# Nanobody swaps against a UbiC-associated domain protein

The target was a UbiC transcription regulator-associated domain-containing protein from Devosiaceae.

Target sequence: MAADSEGWGMGLQFEVVDLRTDLICASEMVEGAASPEEAARRVLGIDVFRSGKRQDLVARVYWQRRGEPKNMVRLYSRPYFQ

Starting nanobody (numbered sequentially, without an antibody scheme): EVKLVESGGGLVQPGGSLRLSCAASGFTFSLDWMAWYRQTPGKQRDLVADIEDDGSARYGDSVKGRFTISRDNTKNTVYLQMNSLKPEDTAVYYCTALYQDADDPDVFTESWGQGTQVTVSS

The predicted pose of the binder on its target:
Amino acid sequence: MAADSEGWGMGLQFEVVDLRTDLICASEMVEGAASPEEAARRVLGIDVFRSGKRQDLVARVYWQRRGEPKNMVRLYSRPYFQ
Amino acid sequence: EVKLVESGGGLVQPGGSLRLSCAASGFTFSLDWMAWYRQTPGKQRDLVADIEDDGSARYGDSVKGRFTISRDNTKNTVYLQMNSLKPEDTAVYYCTALYQDADDPDVFTESWGQGTQVTVSS
């Protein structure tokens, strides 16, 4: 849905935390991504999904619109199927 | 709205120990990821340790082996056991947690405590 990608807004920064390591690392800031998934793909170099199994968890992506609390989604390297 | 309350900070000598606690106030909430950050004046907040809802924990390099994060989901509380404290551990320690957004189940919203001071000095 092309219209849904515009819901994140131009100029919004995403903070991408790569979870594939044991160490807490500095996050990567991404500007101009259309979605948290795009931001994570740019940082991690892999396709990512909004749902999955815990062992497939690869990233947390944060964003904060002006005047709102910070939000987060988890992203997974493989989609969850039942 | 989730409110977080930290406790357990204080003054301690080098080599000493402290245990920090952070509890959600009010009703039982289904809290997700929780973490401890610390901040010294003039510096950015640093992630000290985090813990998943299943208890899986990660640590910053400067505290690994000395600090242990744990949680009690029945009390909606996260703990930070700090051993072998050093002067460089002096900071305000902040608790943070994620709770699920009411409108979008994939989205989590961050809440922060007000902080508790830890001072390690001879």

All structures and outcomes here were predicted computationally, and none was measured.

## Round 1: D32Q, W33E and V107D

The takeaway for D32Q, W33E and V107D together: predicted binding deteriorated sharply. In the starting CDR1, D32 formed a salt bridge with target R74 and W33 lay against target R60, while V107 in CDR3 rested on target W63 and N71. The variant could not be placed reliably on the target. Replacing two hydrophobic contacts with acids and removing a salt bridge were plausible costs, but no single swap could be blamed. The start remained the baseline.

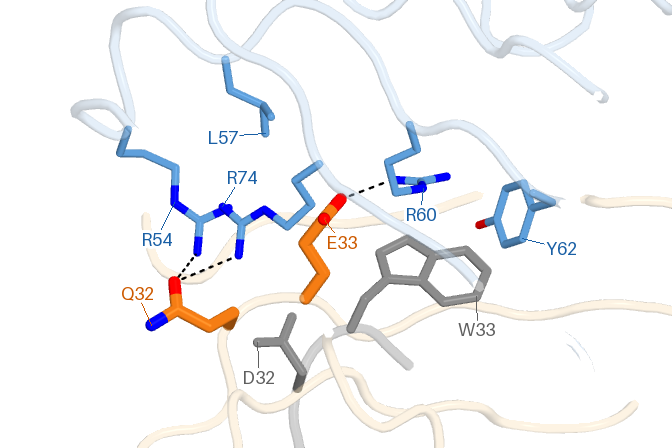
W33E and D32Q, with old side chains in gray, new ones in orange, and target residues including R60, Y62 and R74 in blue. Throughout, dashed lines are the polar contacts of just the one model drawn; some don't hold up in repeat predictions, and the text doesn't count them.

## Round 2: W33Y

With W33Y, predicted binding improved relative to the baseline. Tyrosine lay against target R60 just as tryptophan had, and either ring suits arginine's flat, charged end. The smaller ring may have fitted more comfortably, though the unchanged contact did not explain the gain. Y33 was carried forward.

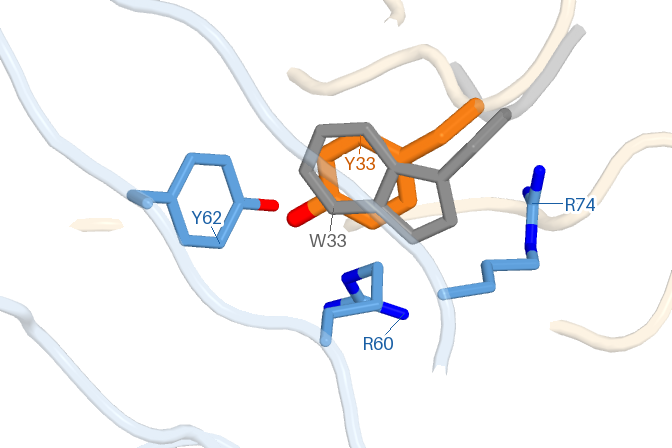
W33Y beside target R60, Y62 and R74.

## Round 3: L98F

I'd call L98F a winner for predicted binding. Leucine at this CDR3 position touched target Y62 and M72. Phenylalanine kept both and also reached target K70 and N71, while binder D53 gained a salt bridge to target R74. The broader contact, the new bridge or both may have helped. F98 joined the baseline.

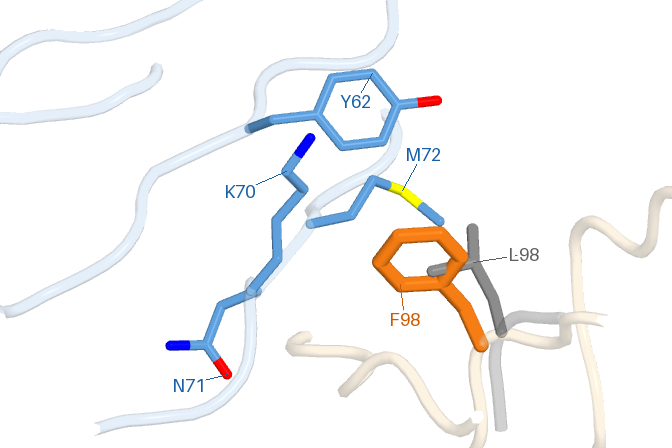
L98F with target Y62, K70, N71 and M72.

## Round 4: F108I

The takeaway for F108I: modelled binding fell steeply. F108 in CDR3 made a backbone hydrogen bond with target M72 and leaned on target M72 and R74. Isoleucine kept the M72 interactions but lost R74. Binder Y33 gained contact with target M72, while binder D32, D54 and F98 each lost some packing. A side chain that branches so near the backbone may have unsettled the surrounding interface. F108 stayed.

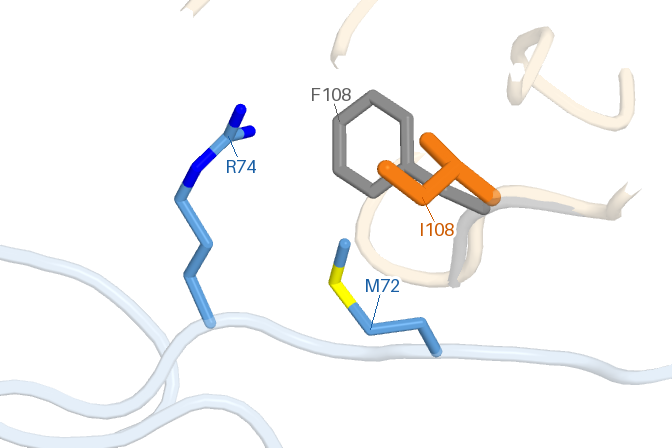
F108I next to target M72 and R74.

## Round 5: D54L

With D54L, predicted binding stayed about level with the baseline. Both aspartate and leucine at this CDR2 position rested against R54 in a target helix, which suggested that a negative charge was dispensable here. Binder framework residue L47 lost its contact with target I24 at no evident net cost. The swap was not kept.

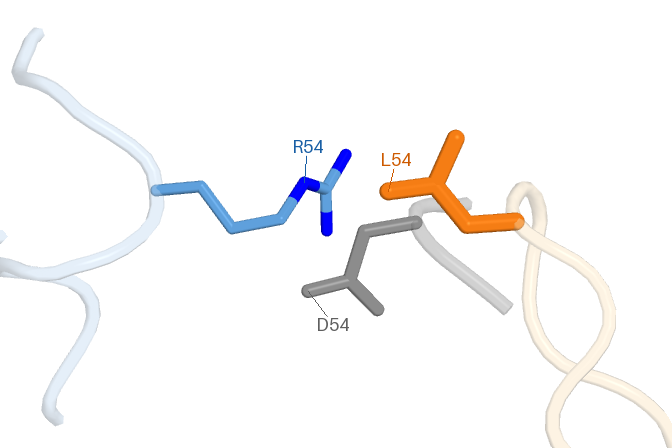
Binder D54L beside target R54.

## Round 6: F108G

I'd call F108G a loser for predicted binding. Glycine preserved the backbone hydrogen bond to target M72 but had no side chain to cover target M72 and R74. Binder D53 lost its bridge to target R74, although binder Y33 gained a hydrogen bond to target R60. The drop was smaller than with isoleucine, so an ill-fitting shape may have cost more than an empty space. The baseline stood.

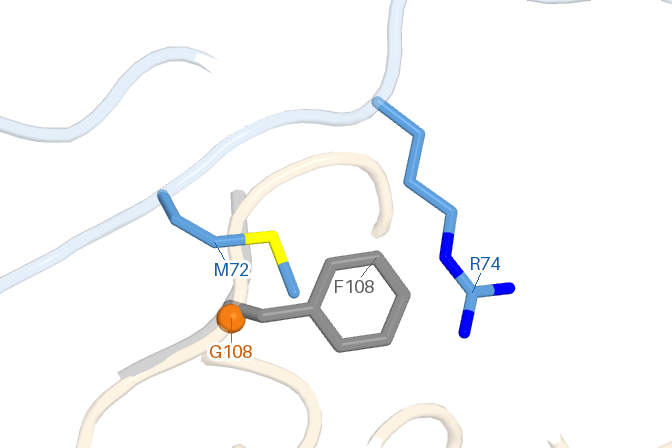
F108G with target M72 and R74.

## Round 7: V107I and E110D

The takeaway for V107I plus E110D: computed binding deteriorated. I107 touched target W63 and N71, as valine had. D110, also in CDR3, retained glutamate's packing and backbone pairing with target K70 and added a hydrogen bond to that residue's backbone. These contacts did not account for the decline, and neither swap was kept.

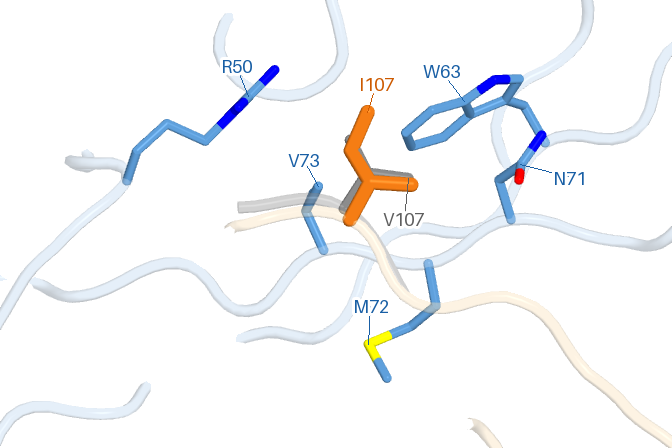
V107I among target W63, N71 and their neighbours.

## Round 8: R58M and F108L

With R58M and F108L, predicted binding was essentially unchanged. R58 in CDR2 had rested on target I24, close to the like charge of target R60. Methionine removed that charge but only grazed I24. L108 kept its interactions with target M72, which binder Y33 now touched too, while target R74 lost contacts with binder positions 32, 53 and 108. Leucine may have fitted better than isoleucine, or relief of repulsion may have offset a loss. The baseline stayed.

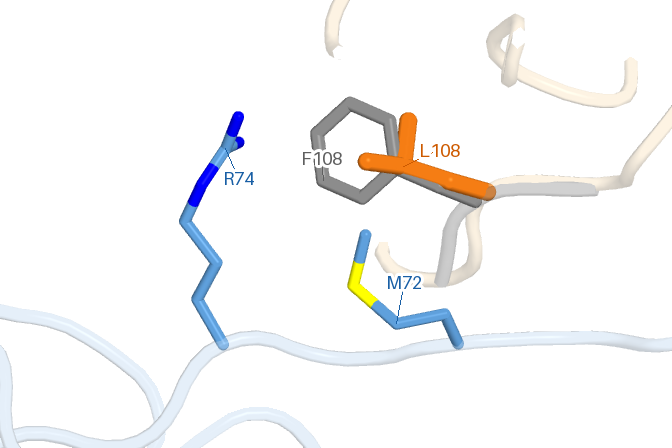
F108L alongside target M72 and R74.

## Round 9: V107I

I'd call V107I alone neutral for predicted binding. The slightly larger hydrophobic side chain met the same target residues, W63 and N71. That pointed to E110D, alone or in combination, as the likely problem in round 7, perhaps because of its shorter side chain. V107 was retained.

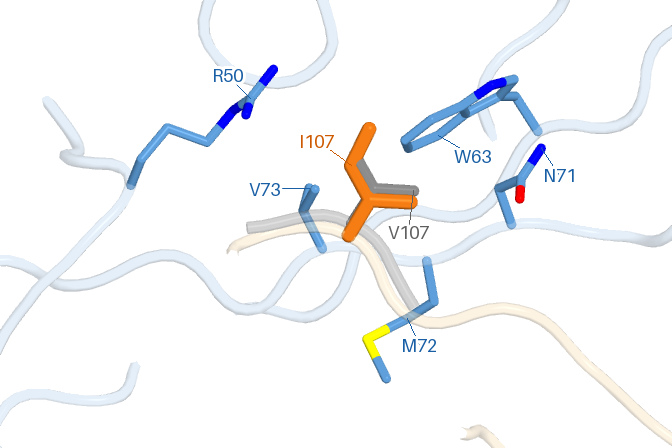
V107I with target R50, W63, N71, M72 and V73.

## Round 10: D106Y

The takeaway for D106Y: modelled binding held steady. D106 in CDR3 touched target R50 and formed a salt bridge with it. Tyrosine gave up the charge pairing but lay across target R50 and S51, so the added surface may have compensated. The baseline kept D106.

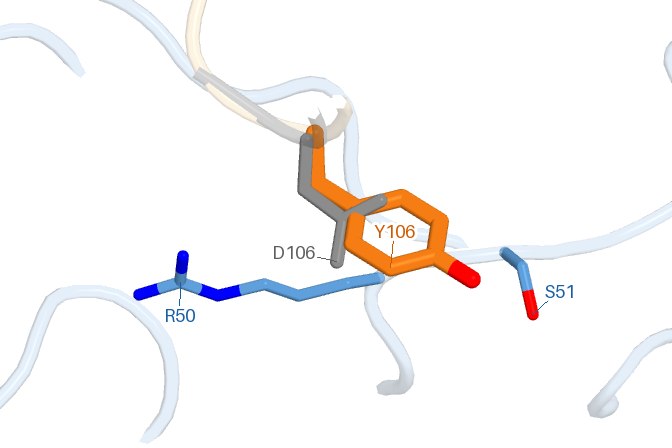
D106Y near target R50 and S51.

## Round 11: R58K

With R58K, expected binding remained close to the baseline. Lysine kept the contact with target I24, added one with target D22 and hydrogen-bonded to the backbone of target T21. It also avoided arginine's close approach to target R60. These attractive-looking changes brought no clear benefit, and R58 stayed.

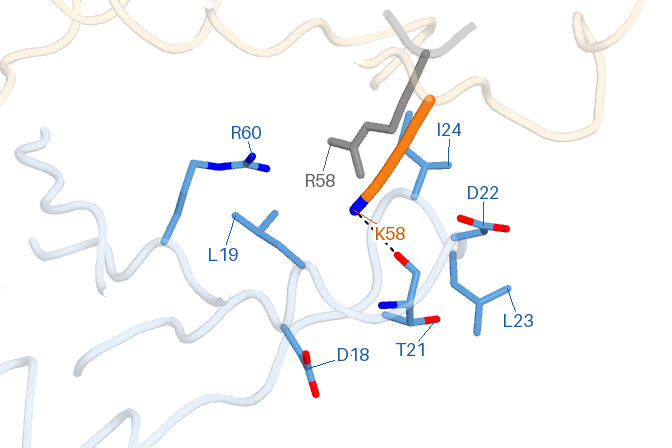
R58K among target residues including T21, D22, I24 and R60.

## Round 12: Y59W

I'd call Y59W neutral for computed binding. Tyrosine at this CDR2 position only brushed target I24, and the larger tryptophan did no more. The side chain probably sat too far toward the edge of the interface for extra aromatic surface to matter. The swap was dropped.

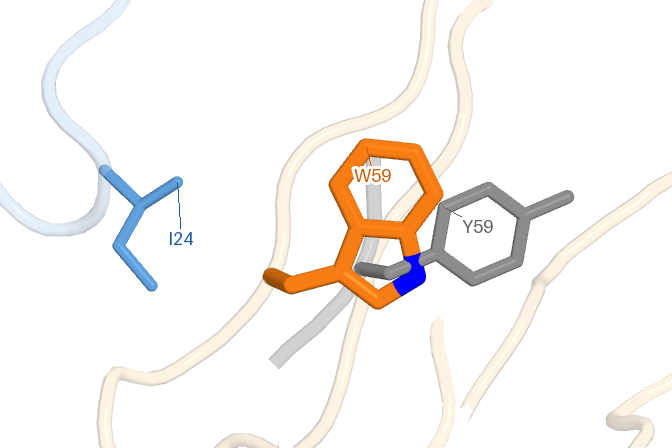
Y59W and target I24.

## Round 13: D54I and F98R

The takeaway for D54I with F98R: predicted binding deteriorated badly. Binder I54 still touched target R54. R98 contacted and hydrogen-bonded to target Y62 but lost phenylalanine's contacts with target K70, N71 and M72.

The pose also shifted. Binder D106 replaced F108 as the backbone partner of target M72, binder V107 left target W63 and N71, and binder Y59 paired with the backbone of target D22 and I24. Since leucine had been tolerated at 54, I suspected the new positive charge near an already basic surface, though F98R was not tested alone. Neither swap was kept.

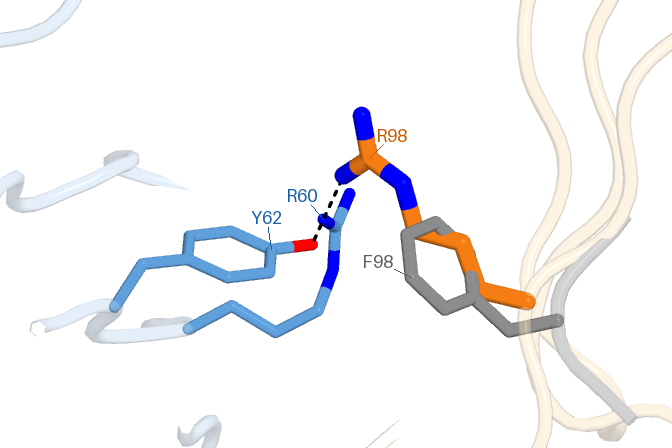
F98R near target R60 and Y62, with the old binder overlaid on the new pose.

## Round 14: Y59S and V107I

With Y59S and V107I, predicted binding roughly matched the baseline. S59 skimmed target I24 as tyrosine had, and I107 again sat against target W63 and N71. This agreed with the earlier signs that size mattered little at 59 and that either branched residue served at 107. The baseline was unchanged.

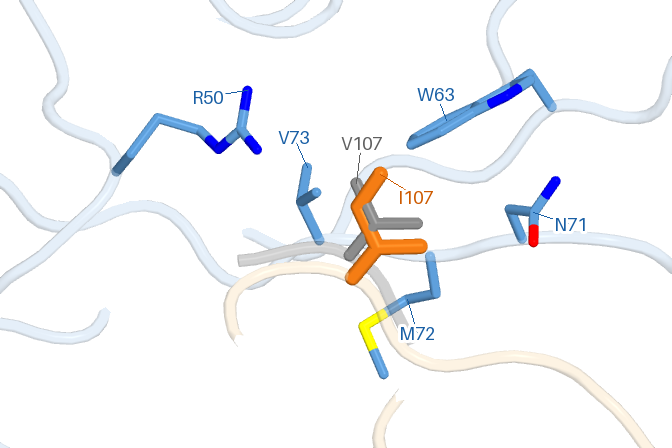
V107I beside target W63, N71 and nearby residues.

## Round 15: F98W

I'd call F98W a loser for modelled binding. Tryptophan reached the same target residues as phenylalanine (Y62, K70, N71 and M72), but the salt bridge between binder D53 and target R74 disappeared. The bulkier ring may have nudged the binder out of position without finding any new partner. The swap was discarded.

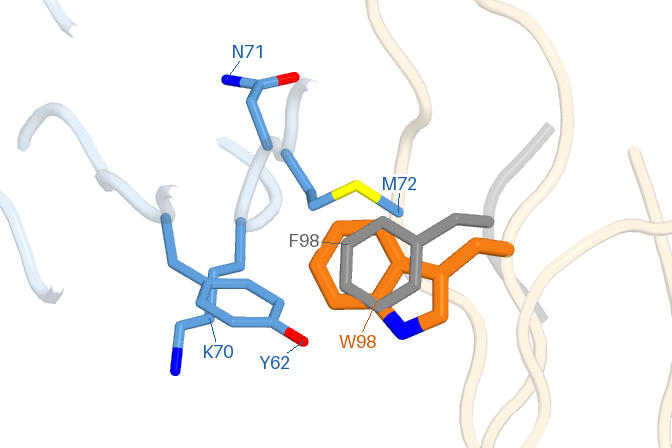
F98W against target Y62, K70, N71 and M72.

## Round 16: F98D

The takeaway for F98D: predicted binding improved. Aspartate gave up the ring's contacts with target K70 and N71, but still touched target Y62 and M72 and gained a hydrogen bond to Y62. That bond, together with a negative charge near a basic surface, may have outweighed the lost packing. Arginine had also bonded to target Y62, so the bond alone was an uncertain explanation. D98 entered the baseline.

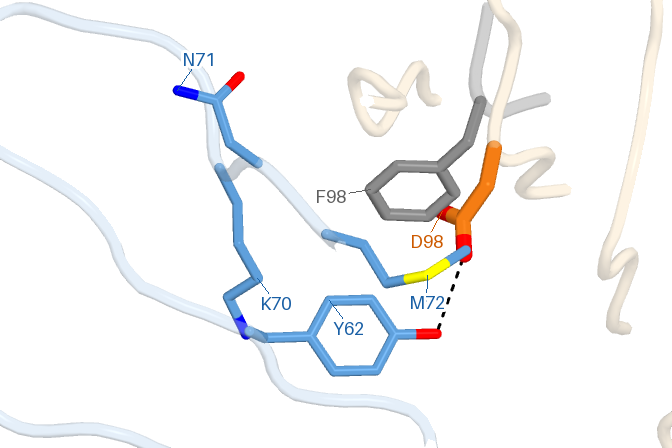
F98D with target Y62, K70, N71 and M72.

## Round 17: D32S and E110Q

With D32S and E110Q, computed binding improved over the baseline. D32 had touched target M72 and R74 and formed a salt bridge with the latter, whereas serine hardly reached R74. Q110 kept glutamate's backbone bond and packing with target K70.

Elsewhere, binder E52 gained a salt bridge to target R74, and target R60 gained a bridge from binder D50 and a hydrogen bond from binder Y33. The polar network may have settled into a better arrangement, but the credit could not be divided. Both swaps were carried forward.

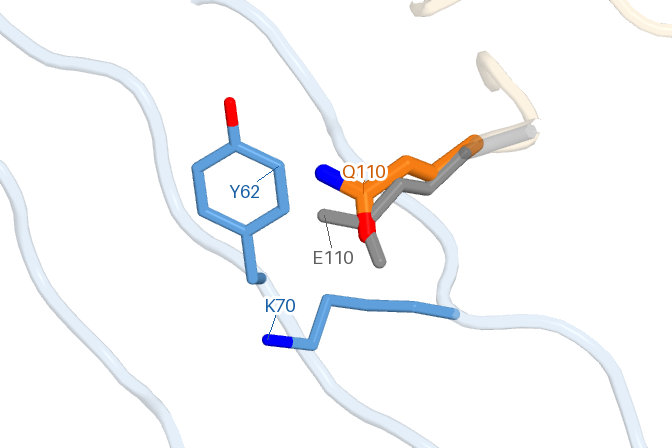
E110Q near target Y62 and K70.

## Round 18: Y33L, D106T and T109V

I'd call Y33L, D106T and T109V together a winner for predicted binding. L33 lost tyrosine's hydrogen bond to target R60 but nestled against both R60 and target M72. D106 had by now only glancing contacts, whereas T106 touched and hydrogen-bonded to target R50. V109 stayed on target P69 without threonine's hydrogen bond to target N71.

Binder E52 gained packing with target L57 and R60, and binder D104 formed a salt bridge with target R50. Meanwhile, binder D98 lost target Y62, and binder F108 lost a backbone hydrogen bond to target N71. Better nonpolar fit and a firmer hold on target R50 may have outweighed those losses, though no swap was isolated. All three joined the baseline.

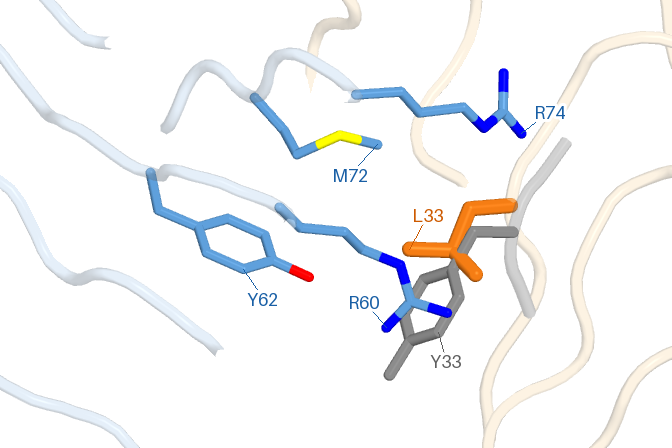
Y33L among target R60, Y62, M72 and R74.

## Round 19: D98Y

The takeaway for D98Y: predicted binding held steady. In this baseline, D98 touched only target M72. Tyrosine added target Y62 and K70, but binder F108 lost its contact with target R74, and the changes may have cancelled out. D98 stayed.

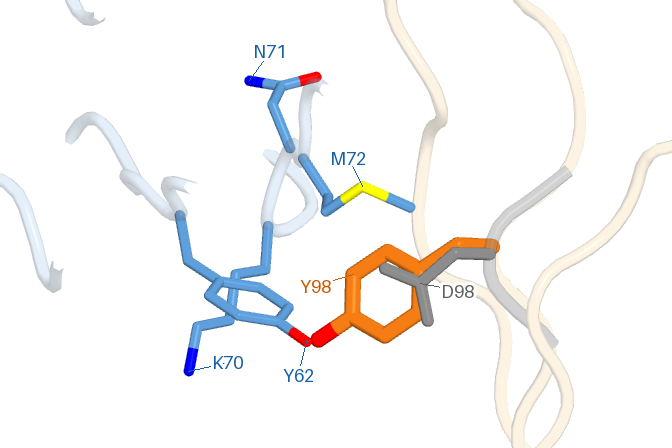
D98Y beside target Y62, K70, N71 and M72.

## The best design and what the predictions favored

The best design was the baseline from round 18, carrying D32S, W33L, L98D, D106T, T109V and E110Q relative to the start. Its predicted binding was far better than the start's, and its interface was modelled with confidence.

Final sequence: EVKLVESGGGLVQPGGSLRLSCAASGFTFSLSLMAWYRQTPGKQRDLVADIEDDGSARYGDSVKGRFTISRDNTKNTVYLQMNSLKPEDTAVYYCTADYQDADDPTVFVQSWGQGTQVTVSS

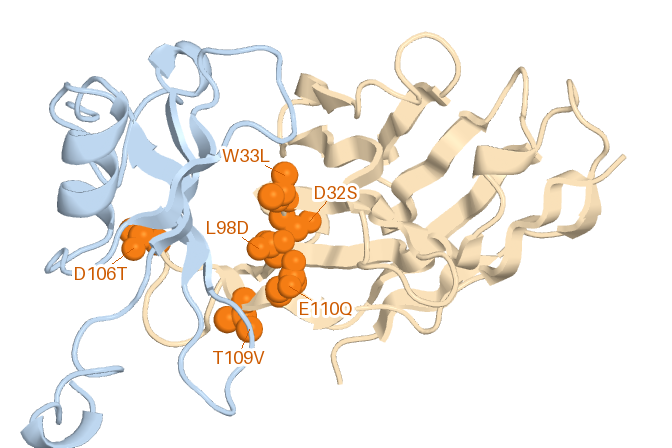
The whole final complex, with the target in pale blue, the binder in pale orange and side chains that differ from the start as orange spheres.

The predictions favored a CDR3 that paired its backbone with target M72 and K70 through binder positions 108 and 110. Phenylalanine at 108 covered target M72 and R74, valine or isoleucine at 107 suited target W63 and N71, and valine at 109 sat on target P69. Glutamine at 110 belonged to an improving pair, along with serine at 32.

Around that core, they favored acidic or polar partners for the target's arginines: binder D50 and E52 for target R60, E52 again for target R74, and binder D104 and T106 for target R50. At binder position 33, tyrosine beat tryptophan, and leucine served in a later improving combination. Position 98 followed no simple size rule: phenylalanine beat leucine and tryptophan, aspartate beat phenylalanine, and tyrosine later matched aspartate. Single swaps at binder positions 54, 58 and 59 made little difference.

The predictions argued against isoleucine or glycine at 108 and tryptophan at 98. Arginine at 98, aspartate at 110 and acids at 33 or 107 also looked best avoided, though that evidence came only from combined swaps.